Mutating a nanobody against a Hyphomonas toxin

The target is a toxin from the bacterium Hyphomonas, possibly just one domain of it. The site spans an N-terminal strand and two helices, with hydrophobic side chains bordered by charged and polar ones.

Target sequence: MNIDFSREAEADIAAINRNGIRLFGVQQAQKYATEMAEAFRFIAEYPLASPVRNELDRPVRVRLFGSHVILYEIREEVALILRIRHGHEDWSAD

Starting nanobody: QVQLVESGGGLVQAEGSLRLSCLVSGDILSYFYMGWYRQAPGKQREFVARIVGGGFINYADSVRGRFTISKDNSKKTLYLQMGSLQPEDTAVYYCRLEDDGDYWGQGTQVTVSS

Structure prediction before any mutation:
Amino acid sequence: MNIDFSREAEADIAAINRNGIRLFGVQQAQKYATEMAEAFRFIAEYPLASPVRNELDRPVRVRLFGSHVILYEIREEVALILRIRHGHEDWSAD
Amino acid sequence: QVQLVESGGGLVQAEGSLRLSCLVSGDILSYFYMGWYRQAPGKQREFVARIVGGGFINYADSVRGRFTISKDNSKKTLYLQMGSLQPEDTAVYYCRLEDDGDYWGQGTQVTVSS
Repeated sequence: MNIDFSREAEADIAAINRNGIRLFGVQQAQKYATEMAEAFRFIAEYPLASPVRNELDRPVRVRLFGSHVILYEIREEVALILRIRHGHEDWSAD
Repeated sequence: QVQLVESGGGLVQAEGSLRLSCLVSGDILSYFYMGWYRQAPGKQREFVARIVGGGFINYADSVRGRFTISKDNSKKTLYLQMGSLQPEDTAVYYCRLEDDGDYWGQGTQVTVSS
């Protein structure tokens, strides 16, 4: 399945990388970016495998990688990445 | 200060090939979100290809199988290899980088004649 990104998800990716470099250095941030890319590949290959979060008004799926949560929905034949949030944040308020 | 400079555009016949380059200069924290966009006359700018995170790549449906995005970190350069070009690929092609801000190049013209 093809993947697309909301503008918010694009900003989240950039912020995660900036924060990773600042807190842990470039090498660790690069390793983390590899984990992120593998999570996107998993979503593309198995878009229905991740659990749906039913407390929202729409079928938002949740995929974990590292300390982050990818929120995405399936529309037609595209997996749209909505947000990428830190796993300990209150992302239900979004 | 970050600057993006595209090159490699030009006039090519249909079914031809071009390789676009985007040279990145300045202090970049990361190269986690880079891509190519294009704008044909009278149309909105559209997504072409991107590299996200540690190497996730995706393409617009209109170019999948014909275009290949890649990068060479040692040369600070993003590439777009364009094959099987058609007249509808005629556009100004822009390089984009998302880092501590959203950066765009000035664009390079690609013209595909029938």

All structures and binding effects here are computed, not measured. Numbering is sequential along each chain and follows no antibody scheme. Each variant is made from, and compared with, the baseline, the best design so far.

The first variant is F32H in the nanobody's CDR1, where the phenylalanine rests against target N17 and A33. Predicted engagement of the target wanes sharply, and no reliable binding geometry emerges. Histidine may be too small or polar for this spot.

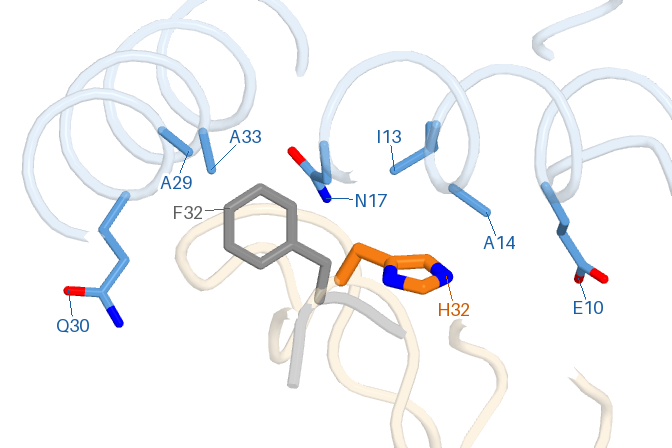
F32H near target N17 and A33, with the old side chain gray, the new one orange and target residues blue. These views use one predicted model apiece and draw its polar contacts as dashes; the text counts only contacts that most of the models share.

F56L changes a CDR2 ring that lies among target I3, F5, A37, F40 and R41. The short version: likely much worse binding. The model cannot place the nanobody with confidence. Leucine is hydrophobic too, but probably cannot cover the same surface as a flat ring.

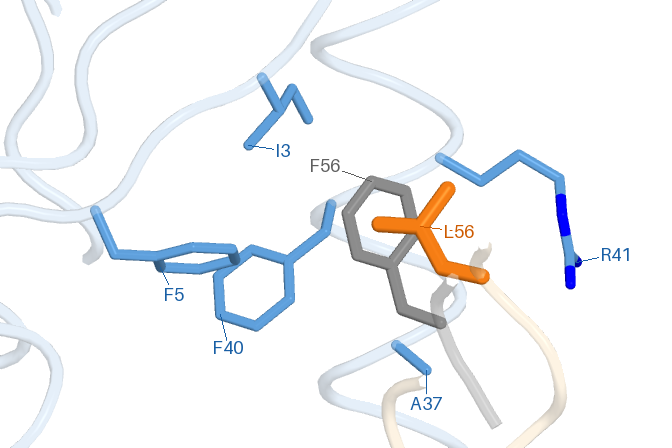
F56L among target I3, F5, A37, F40 and R41.

L29S shortens a CDR1 leucine that leans on target R18. The prediction places it above the baseline, and it is kept. The serine only grazes target I21, but nanobody D99 and D102 gain salt bridges to target R18 and R7, and nanobody Y33 reaches target F5. Removing the leucine may free R18 for a charged partner.

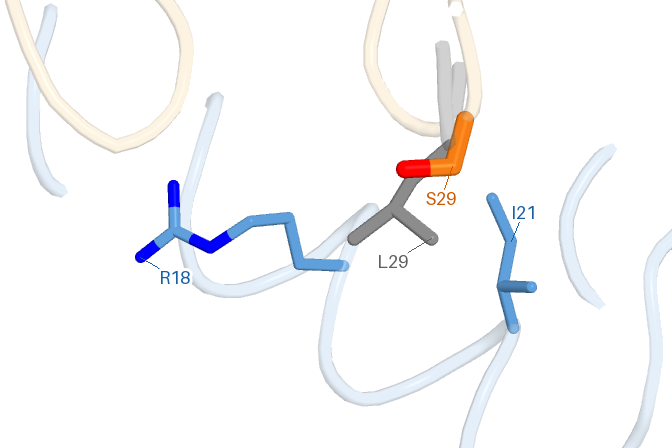
L29S beside target R18 and I21.

Next come R50N and Y59F in CDR2, with D99G in CDR3. R50 forms a salt bridge with target D4 and contacts F5, Y59 brushes target N2, and D99 pairs with target R18. Modelled engagement falls steeply, leaving no dependable complex. Removing two salt bridges is a plausible cause, though the three effects cannot be separated.

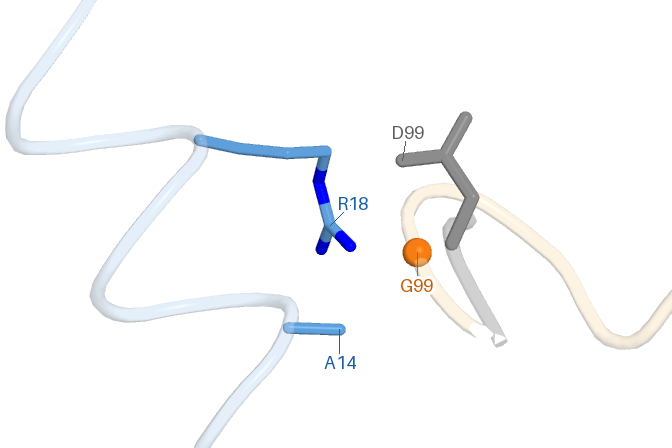
D99G, overlaid on the earlier design's pose, near target A14 and R18.

F32Y adds a hydroxyl to the CDR1 ring, which in this baseline contacts target N17. Better binding is likely, and the mutation is carried forward. The tyrosine touches both N17 and A33, while nanobody S29 meets target R18. Given the histidine result, a full six-membered ring seems to matter, and a polar tip may suit the amide side chains nearby.

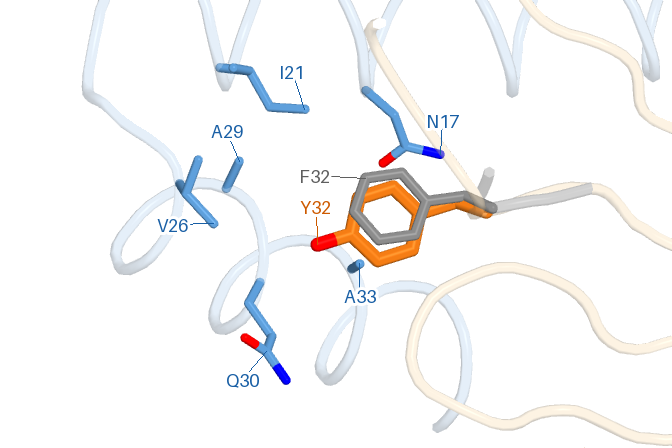
F32Y with target N17, Q30 and A33.

F56M puts a flexible chain in place of the ring contacting target I3, F5, A37, F40 and R41. It is predicted to fall far below the baseline, with no credible docked structure. As with leucine, hydrophobicity alone appears insufficient.

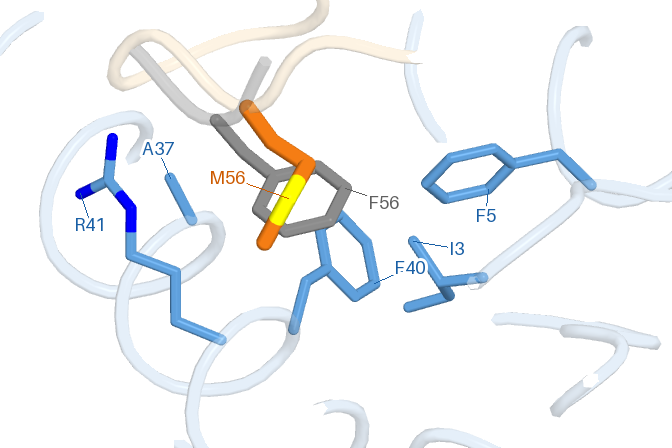
F56M surrounded by target I3, F5, A37, F40 and R41.

E98L replaces a CDR3 glutamate that forms a salt bridge with target R7 and lies against target E10. Predicted engagement intensifies, making this the baseline. The leucine contacts E10 and A14. Elsewhere, nanobody Y32 reaches target Q30, and N58 and Y59 hydrogen-bond to target N2, while the S29 contact with R18 and the Y33 contact with F5 lapse. Removing a negative charge beside E10 probably outweighs losing the salt bridge.

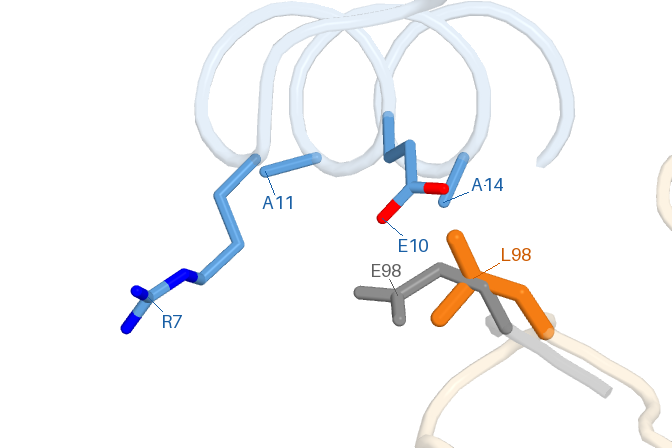
E98L near target R7, E10 and A14.

N58D alters a CDR2 asparagine that hydrogen-bonds to target N2 and the backbone of I3. In short, expect much worse binding. The aspartate scarcely reaches I3, and the nanobody's Y32 and Y59 lose their new contacts. Aspartate cannot donate a side-chain hydrogen bond, and its charge may be unwelcome near target D4.

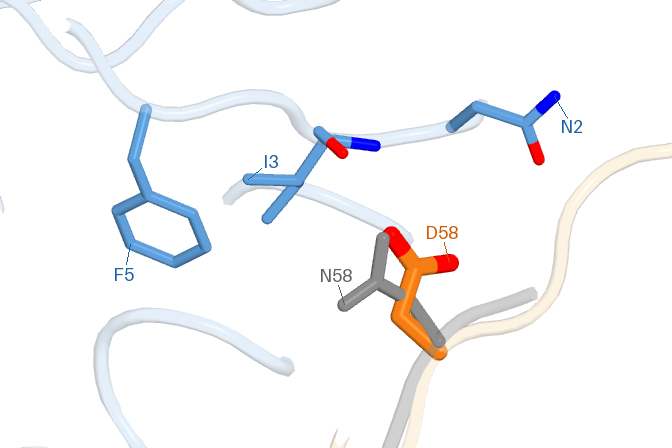
N58D beside target N2, I3 and F5.

G54A adds a methyl group to a CDR2 glycine whose backbone hydrogen-bonds to that of target A33. The prediction puts it about level with the baseline, so it is not adopted here. The bond survives and the alanine contacts A33 and T34. The methyl evidently fits, but these contacts bring no clear gain.

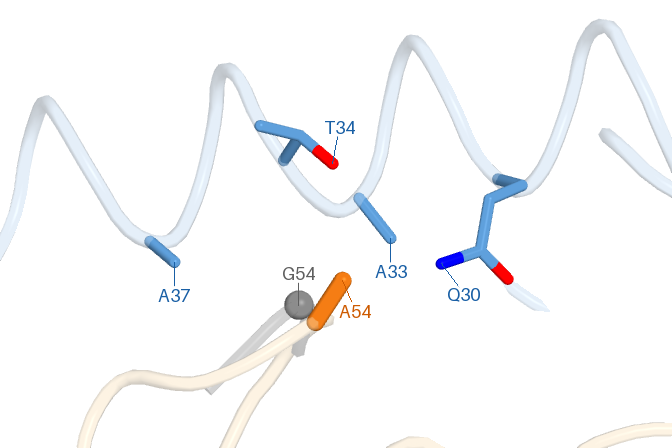
G54A against target A33 and T34.

G55D in CDR2 is paired with D100S in CDR3. The G55 backbone hydrogen-bonds to target R41, and D100 lightly touches target R18. Computed engagement weakens, and the baseline stands. D55 forms a salt bridge with R41, and the S100 backbone bonds to R18. However, nanobody V52 loses target I13, G54 loses its bond to A33, and N58 its bond to N2. These losses may outweigh the gains, but neither mutation can be singled out.

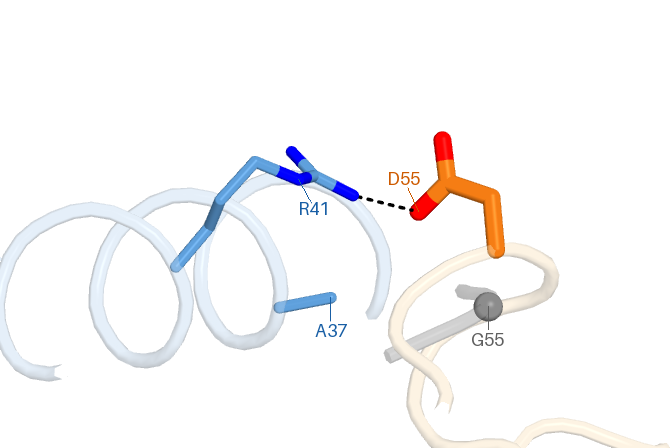
G55D near target A37 and R41.

V52M and G54F enlarge two CDR2 residues: the valine contacts target F5, I13 and F40, and the glycine bonds to the A33 backbone. The forecast is much worse binding. M52 loses I13, and F54 touches target Q30 and A33 but gives up the backbone bond. Nanobody Y33 also loses I13, and N58 and Y59 release N2. The added bulk may push the loop off the helix.

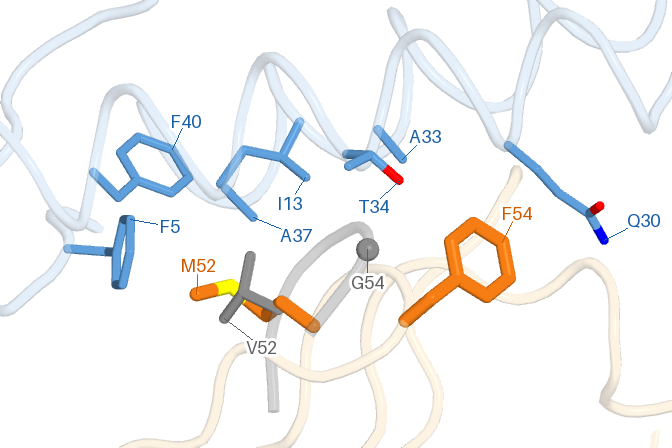
V52M and G54F with target F5, I13, Q30, A33 and F40.

S30N is combined with G54A. The CDR1 serine only skims target N17 and I21, and the glycine has its backbone bond to A33. The model ranks this variant above the baseline, and both mutations stay. N30 settles against I21, and A54 keeps the bond while contacting A33 and T34. Nanobody Y32 gains a hydrogen bond to target Q30, and R50 one to the I3 backbone. Since G54A alone changed little, the benefit probably comes from the longer reach of N30 or from the pairing.

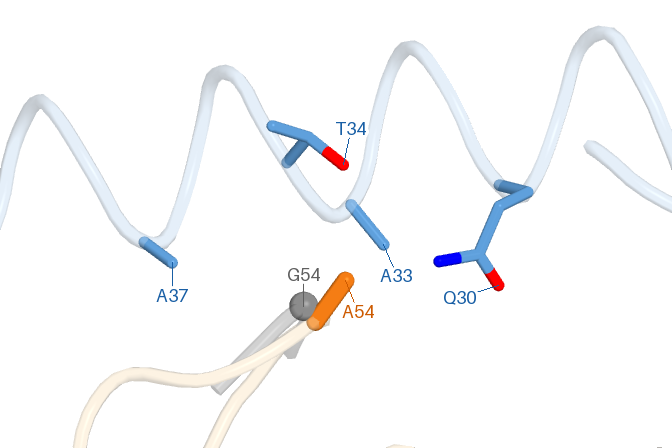
G54A with target Q30, A33, T34 and A37.

Y32S, V52L and D102S touch all three CDRs. Y32 contacts target N17, Q30 and A33, V52 contacts target F5, I13 and F40, and D102 now has no lasting partner. Predicted engagement drops heavily. S32 makes only glancing contacts, L52 retains just F5, and S102 remains unengaged. Nanobody L98 and D100 gain contacts, but N30 loses I21 and A54 loses A33. The missing ring and a poorly fitting leucine are both plausible causes.

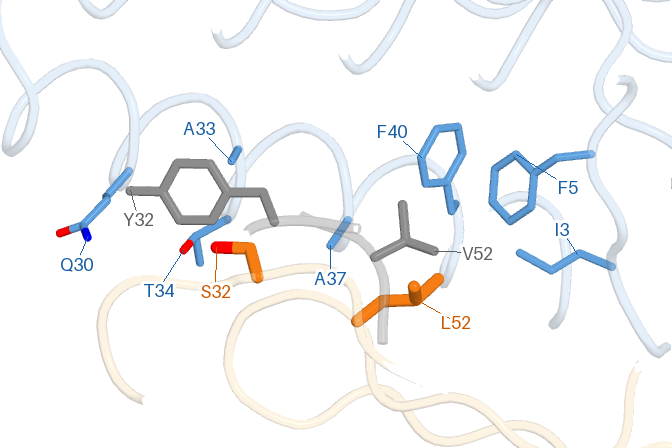
Y32S and V52L near target F5, Q30, A33 and F40.

N58D is tried on this newer baseline, where the asparagine still bonds to target N2 and the I3 backbone. Much worse binding is again expected. The aspartate hardly touches I3, and hydrogen bonds from nanobody Y32 to Q30 and Y59 to N2 disappear. The repeat supports a need for a neutral donor here.

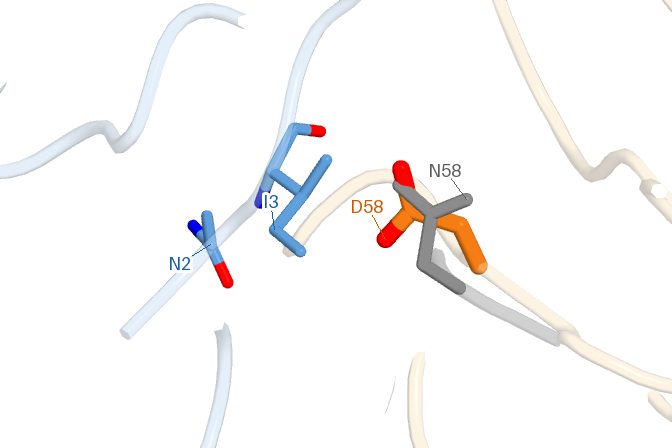
N58D next to target N2 and I3.

F56Y adds a hydroxyl to the ring now contacting target I3, A37, F40 and R41. It is modelled as roughly level with the baseline and is not retained. Tyrosine keeps those contacts and reaches A44. Set beside leucine and methionine, this suggests the aromatic ring is what counts.

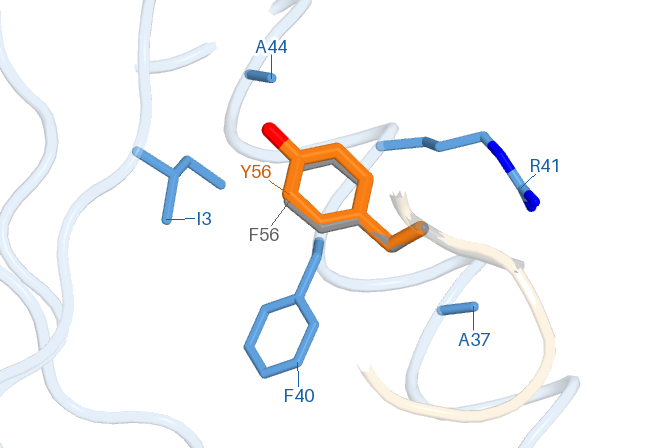
F56Y among target I3, A37, F40, R41 and A44.

G53A and G55D in CDR2 accompany L98V in CDR3. G53 brushes target A33, the G55 backbone bonds to target R41, and L98 contacts target E10 and A14. Predicted engagement strengthens, and all three are kept. A53 nestles against target M36 and A37, D55 adds a salt bridge to R41 while keeping the backbone bond, and V98 retains only E10. Nanobody Y33 and F56 regain target F5, though N58 and Y59 lose their bonds to N2. The methyl may fill a small gap, but credit cannot be assigned, and G55D earlier appeared in a weaker variant.

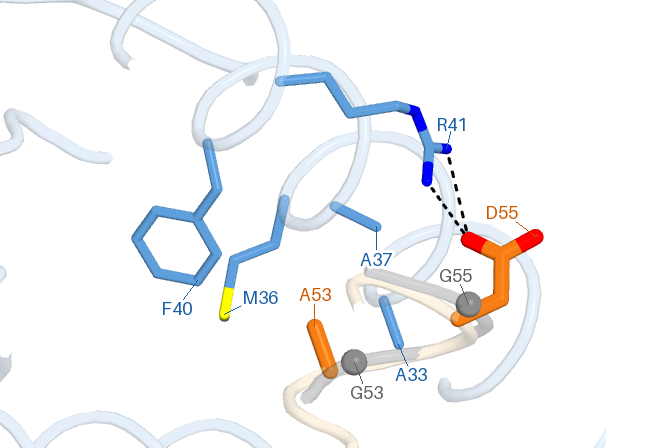
G53A and G55D with target M36, A37 and R41.

This last variant is the best overall, with a confidently modelled interface and far better predicted binding than the start. It carries L29S, S30N, F32Y, G53A, G54A, G55D and E98V.

Final nanobody: QVQLVESGGGLVQAEGSLRLSCLVSGDISNYYYMGWYRQAPGKQREFVARIVAADFINYADSVRGRFTISKDNSKKTLYLQMGSLQPEDTAVYYCRLVDDGDYWGQGTQVTVSS

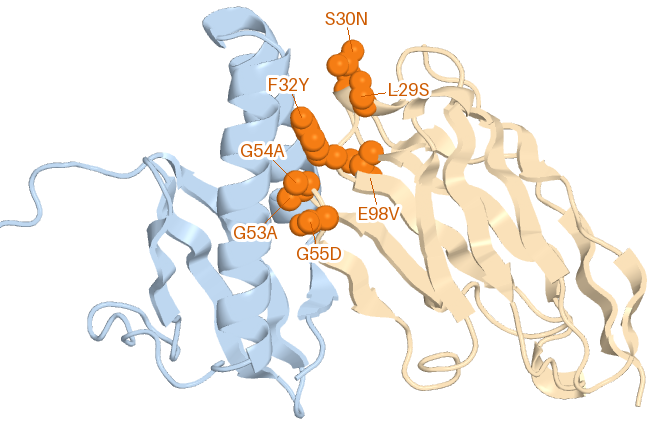
The final complex, with the target pale blue, the nanobody pale orange and side chains that differ from the start as orange spheres.

For this target, the predictions favor an interface centered on CDR2. Nanobody position 56 needs an aromatic ring against target I3, F5, A37 and F40, and 58 a neutral hydrogen-bond donor for the I3 backbone. Valine at 52 and alanines at 53 and 54 fit well, though that evidence comes mostly from combined mutations. In CDR1, tyrosine is preferred at 32, serine over leucine at 29, and probably asparagine at 30. Position 98 suits a hydrophobic side chain beside target E10. Around this core, nanobody R50, R96, D55 and D99 complement target D4, E10, R41 and R18, respectively, although none is tested alone. The predictions argue against non-aromatic residues at 56, histidine at 32, acids at 58 or 98 and, less certainly, extra bulk at 52 and 54.